User: My target is the UPF0342 protein AKL21_01710: MANIYDTANQLEREIRESQQFGDLKASFERLKENQEAHALFQEFQQLQQGLHEKMMSGEEISEEDAKKAQELAERVQKEDLINELMQKEQAFSAVVNDLNRIIMGPVHELYN

My starting antibody Fv is: VH: QVQLQQSGPRLVRPSQTLSLTCAISGDSLVLYRLSWSWIRQSPSRGLEWLGRTGNLGTKTDDYAVSVKSRITVNPDTSRNQFTLQLNSVTPEDTALYYCARSYYDYYTRTYLFSYWGQGTLVTVSS VL: QSALTQPASVSGSPGQSITISCTGTSSVDLFLGPVSWYQQHPDKAPKVLLYEDSKRPSGVSSRFSGSKSGNTASLTISGLQAEDQADYHCSSVDDNDRAVFGGGTKLTVL

How does it sit on the target?

Advisor: It has no reliably predicted placement. All structures here, and all verdicts on binding, are computed rather than measured. H: and L: mark the binder's heavy and light chains, each numbered sequentially, and target residues have no prefix. Each variant is compared with the reference, the best design so far.

User: Rate H:Asp27Ile, L:Leu32Ser and L:Pro57Ser together: helps, hurts, or neutral?

Advisor: These lie in CDR-H1, CDR-L1 and CDR-L2, with no known partners. The prediction is neutral. Placement stays uncertain, and the starting design remains the reference.

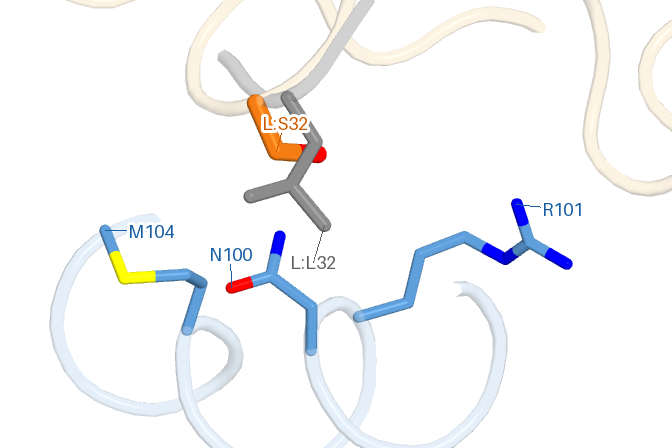
L:Leu32Ser, with the old side chain gray, the new one orange, and target Asn100, Arg101 and Met104 blue. Here and below, any dashes link polar atoms that lie close in one sampled model; the text counts only contacts that most of the models share.

User: Is binding lost with H:Tyr106Arg, H:Arg109Thr and L:Asp29Leu?

Advisor: The first two are in CDR-H3 and the third in CDR-L1, all without assignable contacts. Yes, predicted binding declines. With no trustworthy structure, the cause is unclear.

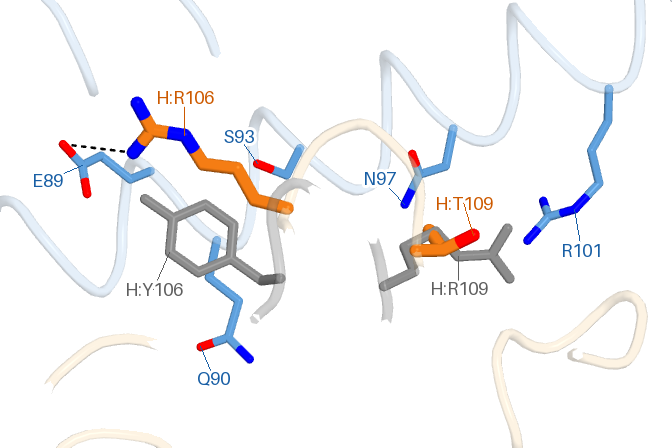
H:Tyr106Arg and H:Arg109Thr with target Glu89, Gln90, Ser93, Asn97 and Arg101.

User: I'm thinking about L:Phe31Gln. Worth it?

Advisor: What this CDR-L1 ring touches is unresolved. Probably not; binding is predicted to fall. The variant cannot be placed either, though losing a large hydrophobic side chain may be the cost.

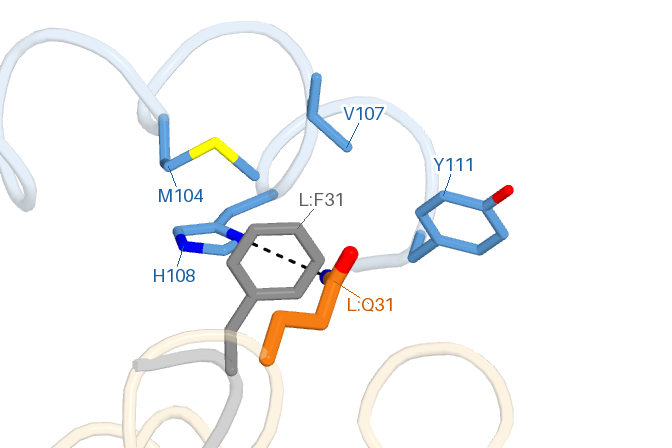
L:Phe31Gln with target Met104, Val107, His108 and Tyr111.

User: L:Pro57Arg: keep or toss, binding-wise?

Advisor: This CDR-L2 proline has no established partner. Keep; predicted binding improves greatly, making this the reference. The Fv now has a defined position, with L:Arg57 hydrogen-bonding to the backbone of target Met55 and Met56 and resting against Ser57. Arginine probably suits this helix end because exposed backbone carbonyls can accept its hydrogen bonds.

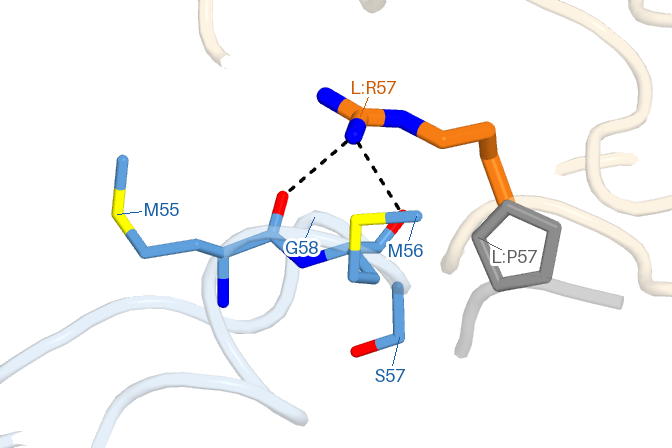
L:Pro57Arg with target Met55, Met56, Ser57 and Gly58.

User: Could you say whether H:Tyr32Lys is favourable for binding?

Advisor: The CDR-H1 tyrosine lies against target Phe44, Gln48 and Met86, and its backbone hydrogen-bonds to Gln48. The replacement is predicted to be neutral, so the reference stands. Lysine retains the backbone bond and Met86 contact and adds a salt bridge to Glu89. That may merely offset the lost ring packing and lost light-chain contacts with target Arg101.

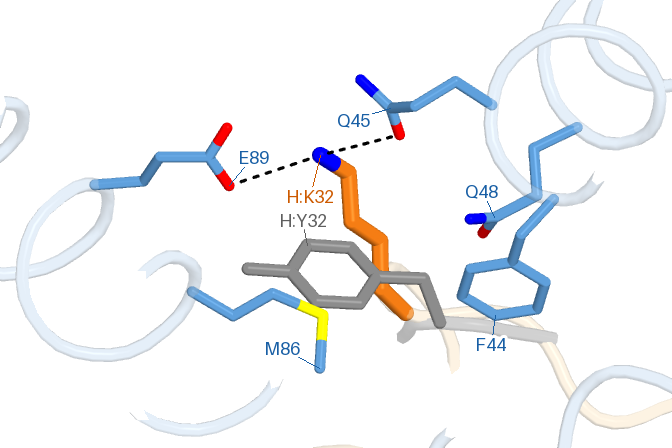
H:Tyr32Lys with target Phe44, Gln48, Met86 and Glu89.

User: Rate H:Tyr32Lys plus H:Thr58Ser: helps, hurts, or neutral?

Advisor: The tyrosine has those same partners, while H:Thr58 in CDR-H2 has no stable contact. Neutral, by prediction, so neither is adopted. Lysine again pairs with Glu89, serine stays unengaged, and gains and losses elsewhere seem to balance.

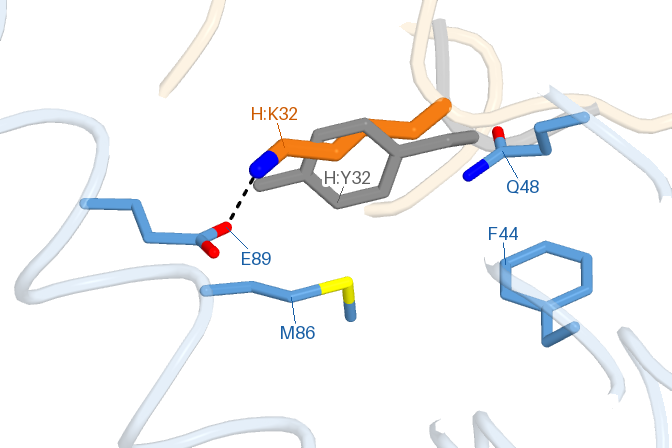
H:Tyr32Lys with target Phe44, Gln48, Met86 and Glu89.

User: Is binding lost with H:Arg101Lys?

Advisor: This CDR-H3 arginine only grazes target Met55. No, modelled binding is preserved, and the reference is unchanged. Lysine makes no lasting contact, but it keeps the charge, and there is probably little to lose.

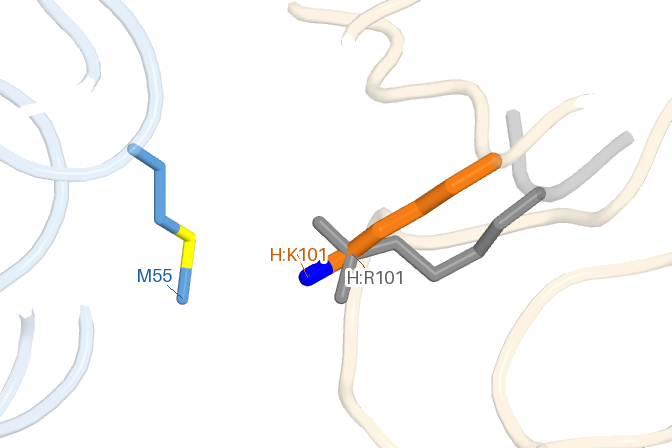
H:Arg101Lys with target Met55.

User: I'm considering H:Leu31His with H:Tyr32Pro. Worth it?

Advisor: In CDR-H1, the leucine nestles against target Gln48, Leu51 and Met55, and the tyrosine against Phe44, Gln48 and Met86. Probably not; binding is predicted to fall sharply. The Fv no longer has a dependable placement. Histidine may fit the greasy patch poorly, or proline may distort the loop; their effects cannot be separated.

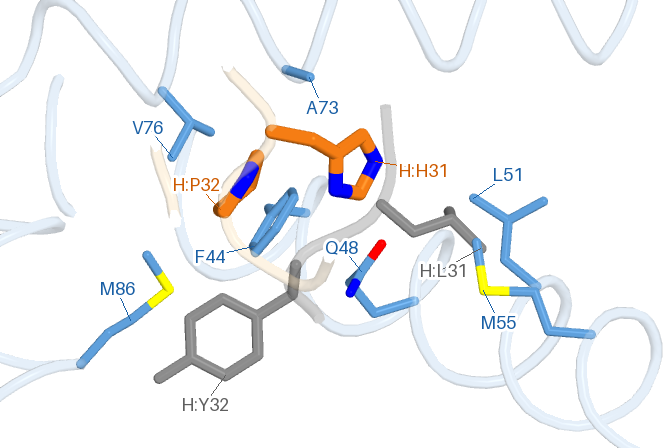
H:Leu31His and H:Tyr32Pro with target Phe44, Gln48, Leu51, Met55 and Met86.

User: H:Tyr32Asn with L:Phe31Tyr: keep or toss?

Advisor: H:Tyr32 touches target Phe44, Gln48 and Met86, while L:Phe31 touches Val107, His108 and Tyr111. Either; computed binding is about the same, so the reference stays. Asparagine preserves the Gln48 backbone bond and meets Phe44 and Met86. L:Tyr31 gives up Val107 but hydrogen-bonds to the His108 backbone. Both seem to cover most of the old roles.

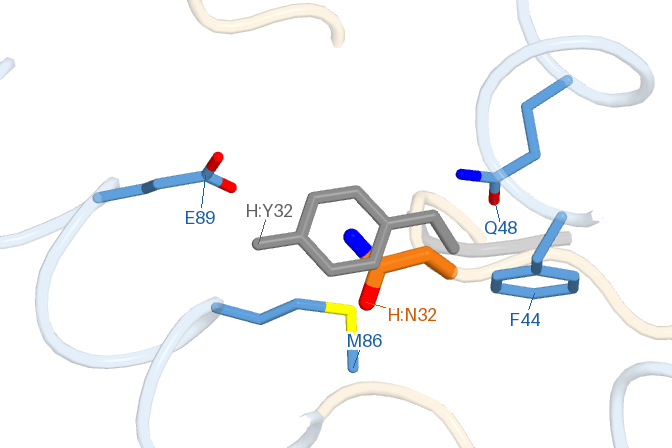
H:Tyr32Asn with target Phe44, Gln48, Met86 and Glu89.

User: Is L:Arg57Tyr a favourable change?

Advisor: The arginine bonds to the backbone of target Met55 and Met56 and touches Ser57. No, the prediction is unfavourable. Placement becomes uncertain, plausibly because tyrosine cannot reproduce arginine's multiple hydrogen bonds.

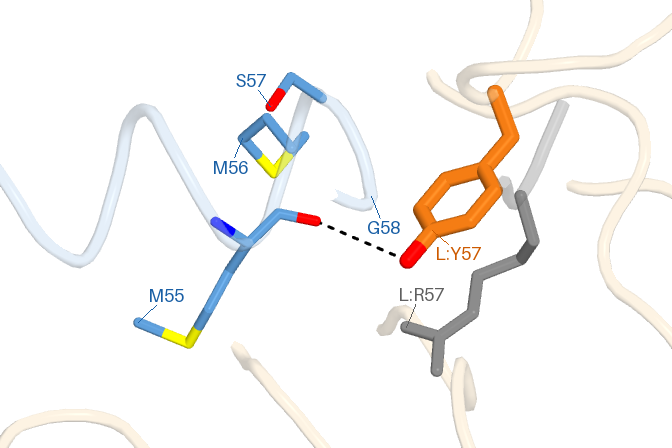
L:Arg57Tyr with target Met55, Met56, Ser57 and Gly58.

User: Rate H:Ser28Pro: helps, hurts, or neutral?

Advisor: This CDR-H1 serine just brushes target Gln70. The computed effect is neutral, and serine stays. Proline finds no regular partner, suggesting a tolerant position at the rim.

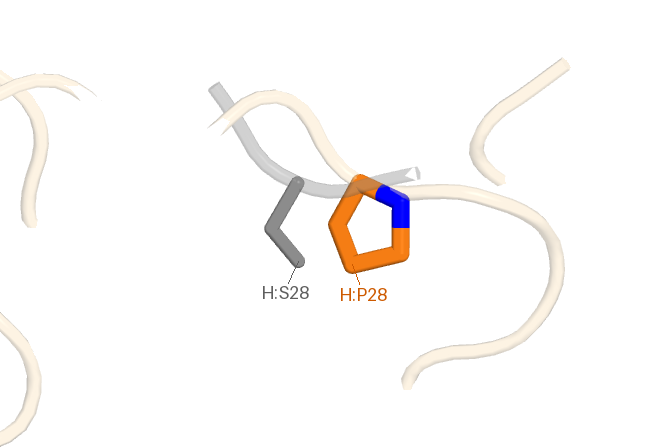
H:Ser28Pro, with no target residue near enough to draw.

User: Is binding lost with H:Tyr32Lys and H:Arg33Asn?

Advisor: The tyrosine sits against target Phe44, Gln48 and Met86, while the neighbouring arginine hardly reaches Gln48. No, predicted binding is gained, and this becomes the reference. Lysine keeps Phe44, Met86 and the Gln48 backbone bond, and forms the Glu89 salt bridge. Asparagine has no persistent contact. Since lysine alone is neutral, the gain seems to need H:Arg33Asn, perhaps because it avoids adjacent positive charges.

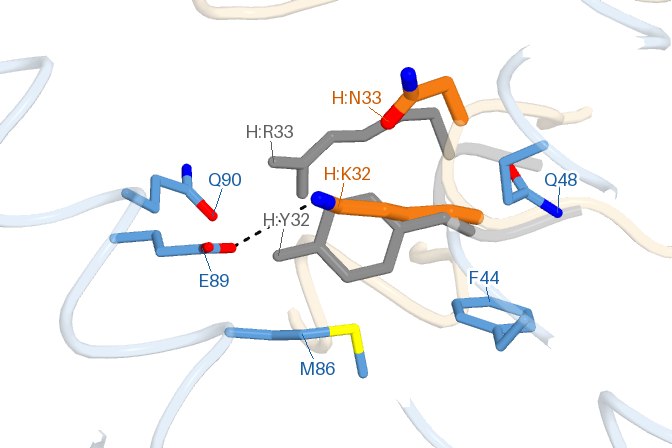
H:Tyr32Lys and H:Arg33Asn with target Phe44, Gln48, Met86, Glu89 and Gln90.

User: What about H:Thr58Ser, H:Tyr104His and H:Ser114Asp? Worth it?

Advisor: The threonine now touches and hydrogen-bonds to target Gln90; the other two, in CDR-H3, have no stable partners. Probably, yes. A gain is predicted, and all three enter the reference. Serine keeps the Gln90 bond, histidine stays unengaged, and aspartate skims Met55. Elsewhere, H:Leu31 gains packing with Leu51 and H:Arg101 with Met55, while other contacts disappear. These shifts don't clearly explain the gain, and no single replacement can be credited.

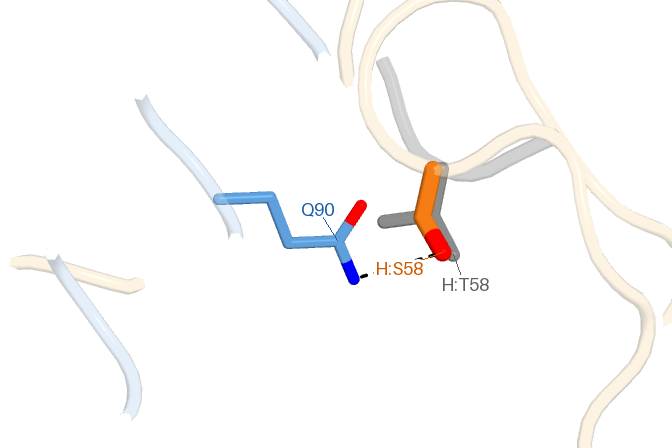
H:Thr58Ser with target Gln90.

User: H:Asp105Gln: keep or toss, binding-wise?

Advisor: This CDR-H3 aspartate hydrogen-bonds to target His52 and lies against it and Met56. Toss; modelled binding worsens greatly. Glutamine scarcely meets His52, and the bond from H:Ser58 to Gln90 also goes. The histidine probably needs a short, negatively charged partner here.

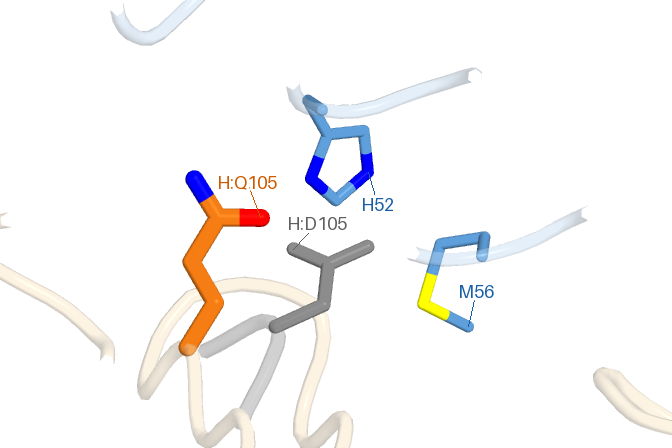
H:Asp105Gln with target His52 and Met56.

User: Could you say whether H:Leu31His, H:Asn33Gly and L:Arg57Pro together are favourable?

Advisor: The leucine contacts target Gln48, Leu51 and Met55, the asparagine has no steady partner, and the arginine holds the Met55 and Met56 backbone. No, they are predicted to be strongly unfavourable. No reliable placement survives. Undoing the beneficial arginine probably contributes, though the other replacements may too.

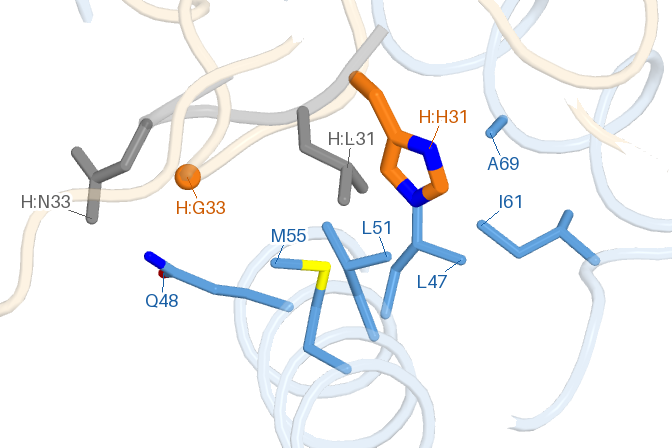
H:Leu31His and H:Asn33Gly with target Gln48, Leu51, Met55 and Ile61.

User: Rate L:Arg57Phe: helps, hurts, or neutral?

Advisor: Arginine supplies those backbone bonds and leans on target Ser57. It hurts predicted binding. Phenylalanine rests against Met56, but its ring cannot donate hydrogen bonds, suggesting that bulk alone is not enough.

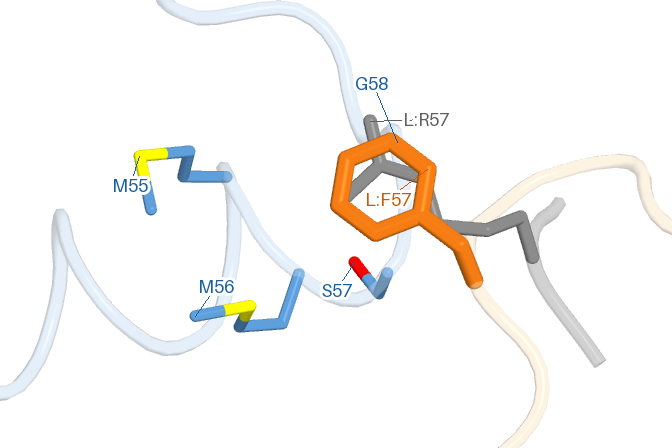
L:Arg57Phe with target Met55, Met56, Ser57 and Gly58.

User: Which design is best overall?

Advisor: The one carrying L:Pro57Arg, H:Tyr32Lys, H:Arg33Asn, H:Thr58Ser, H:Tyr104His and H:Ser114Asp. It is predicted to bind far better than the start, with moderate confidence in its interface.

Its sequence is: VH: QVQLQQSGPRLVRPSQTLSLTCAISGDSLVLKNLSWSWIRQSPSRGLEWLGRTGNLGSKTDDYAVSVKSRITVNPDTSRNQFTLQLNSVTPEDTALYYCARSYHDYYTRTYLFDYWGQGTLVTVSS VL: QSALTQPASVSGSPGQSITISCTGTSSVDLFLGPVSWYQQHPDKAPKVLLYEDSKRRSGVSSRFSGSKSGNTASLTISGLQAEDQADYHCSSVDDNDRAVFGGGTKLTVL

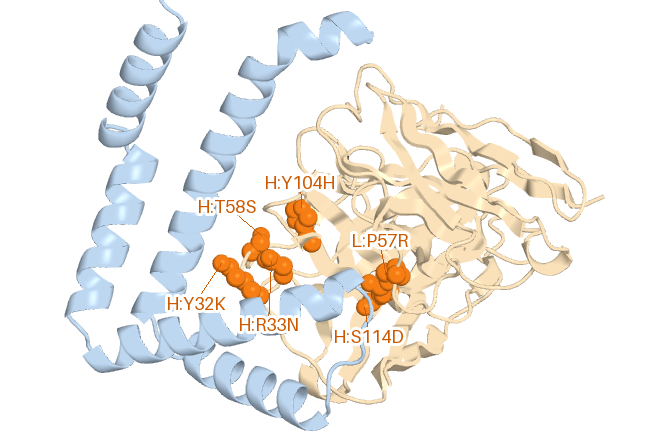
The final complex, with the target pale blue, the binder pale orange, and side chains that differ from the start as orange spheres.

User: What does this target want from a binder?

Advisor: The predictions favour a grip centred on target His52, Met55 and Met56. The best-supported choices are L:Arg57, donating hydrogen bonds to the helix-end backbone, and the short, acidic H:Asp105 at His52. Around them, H:Leu31, H:Tyr103 and L:Tyr51 supply hydrophobic packing against the methionines.

Further out, they favour an aromatic ring at L:31 beside target Tyr111. H:32 accepts tyrosine, asparagine or lysine, each keeping the backbone bond to Gln48; lysine reaches Glu89 and fares best alongside H:Asn33.

They disfavour proline or aromatic residues at L:57, glutamine at H:105 or L:31, and the combination of H:His31 with H:Pro32.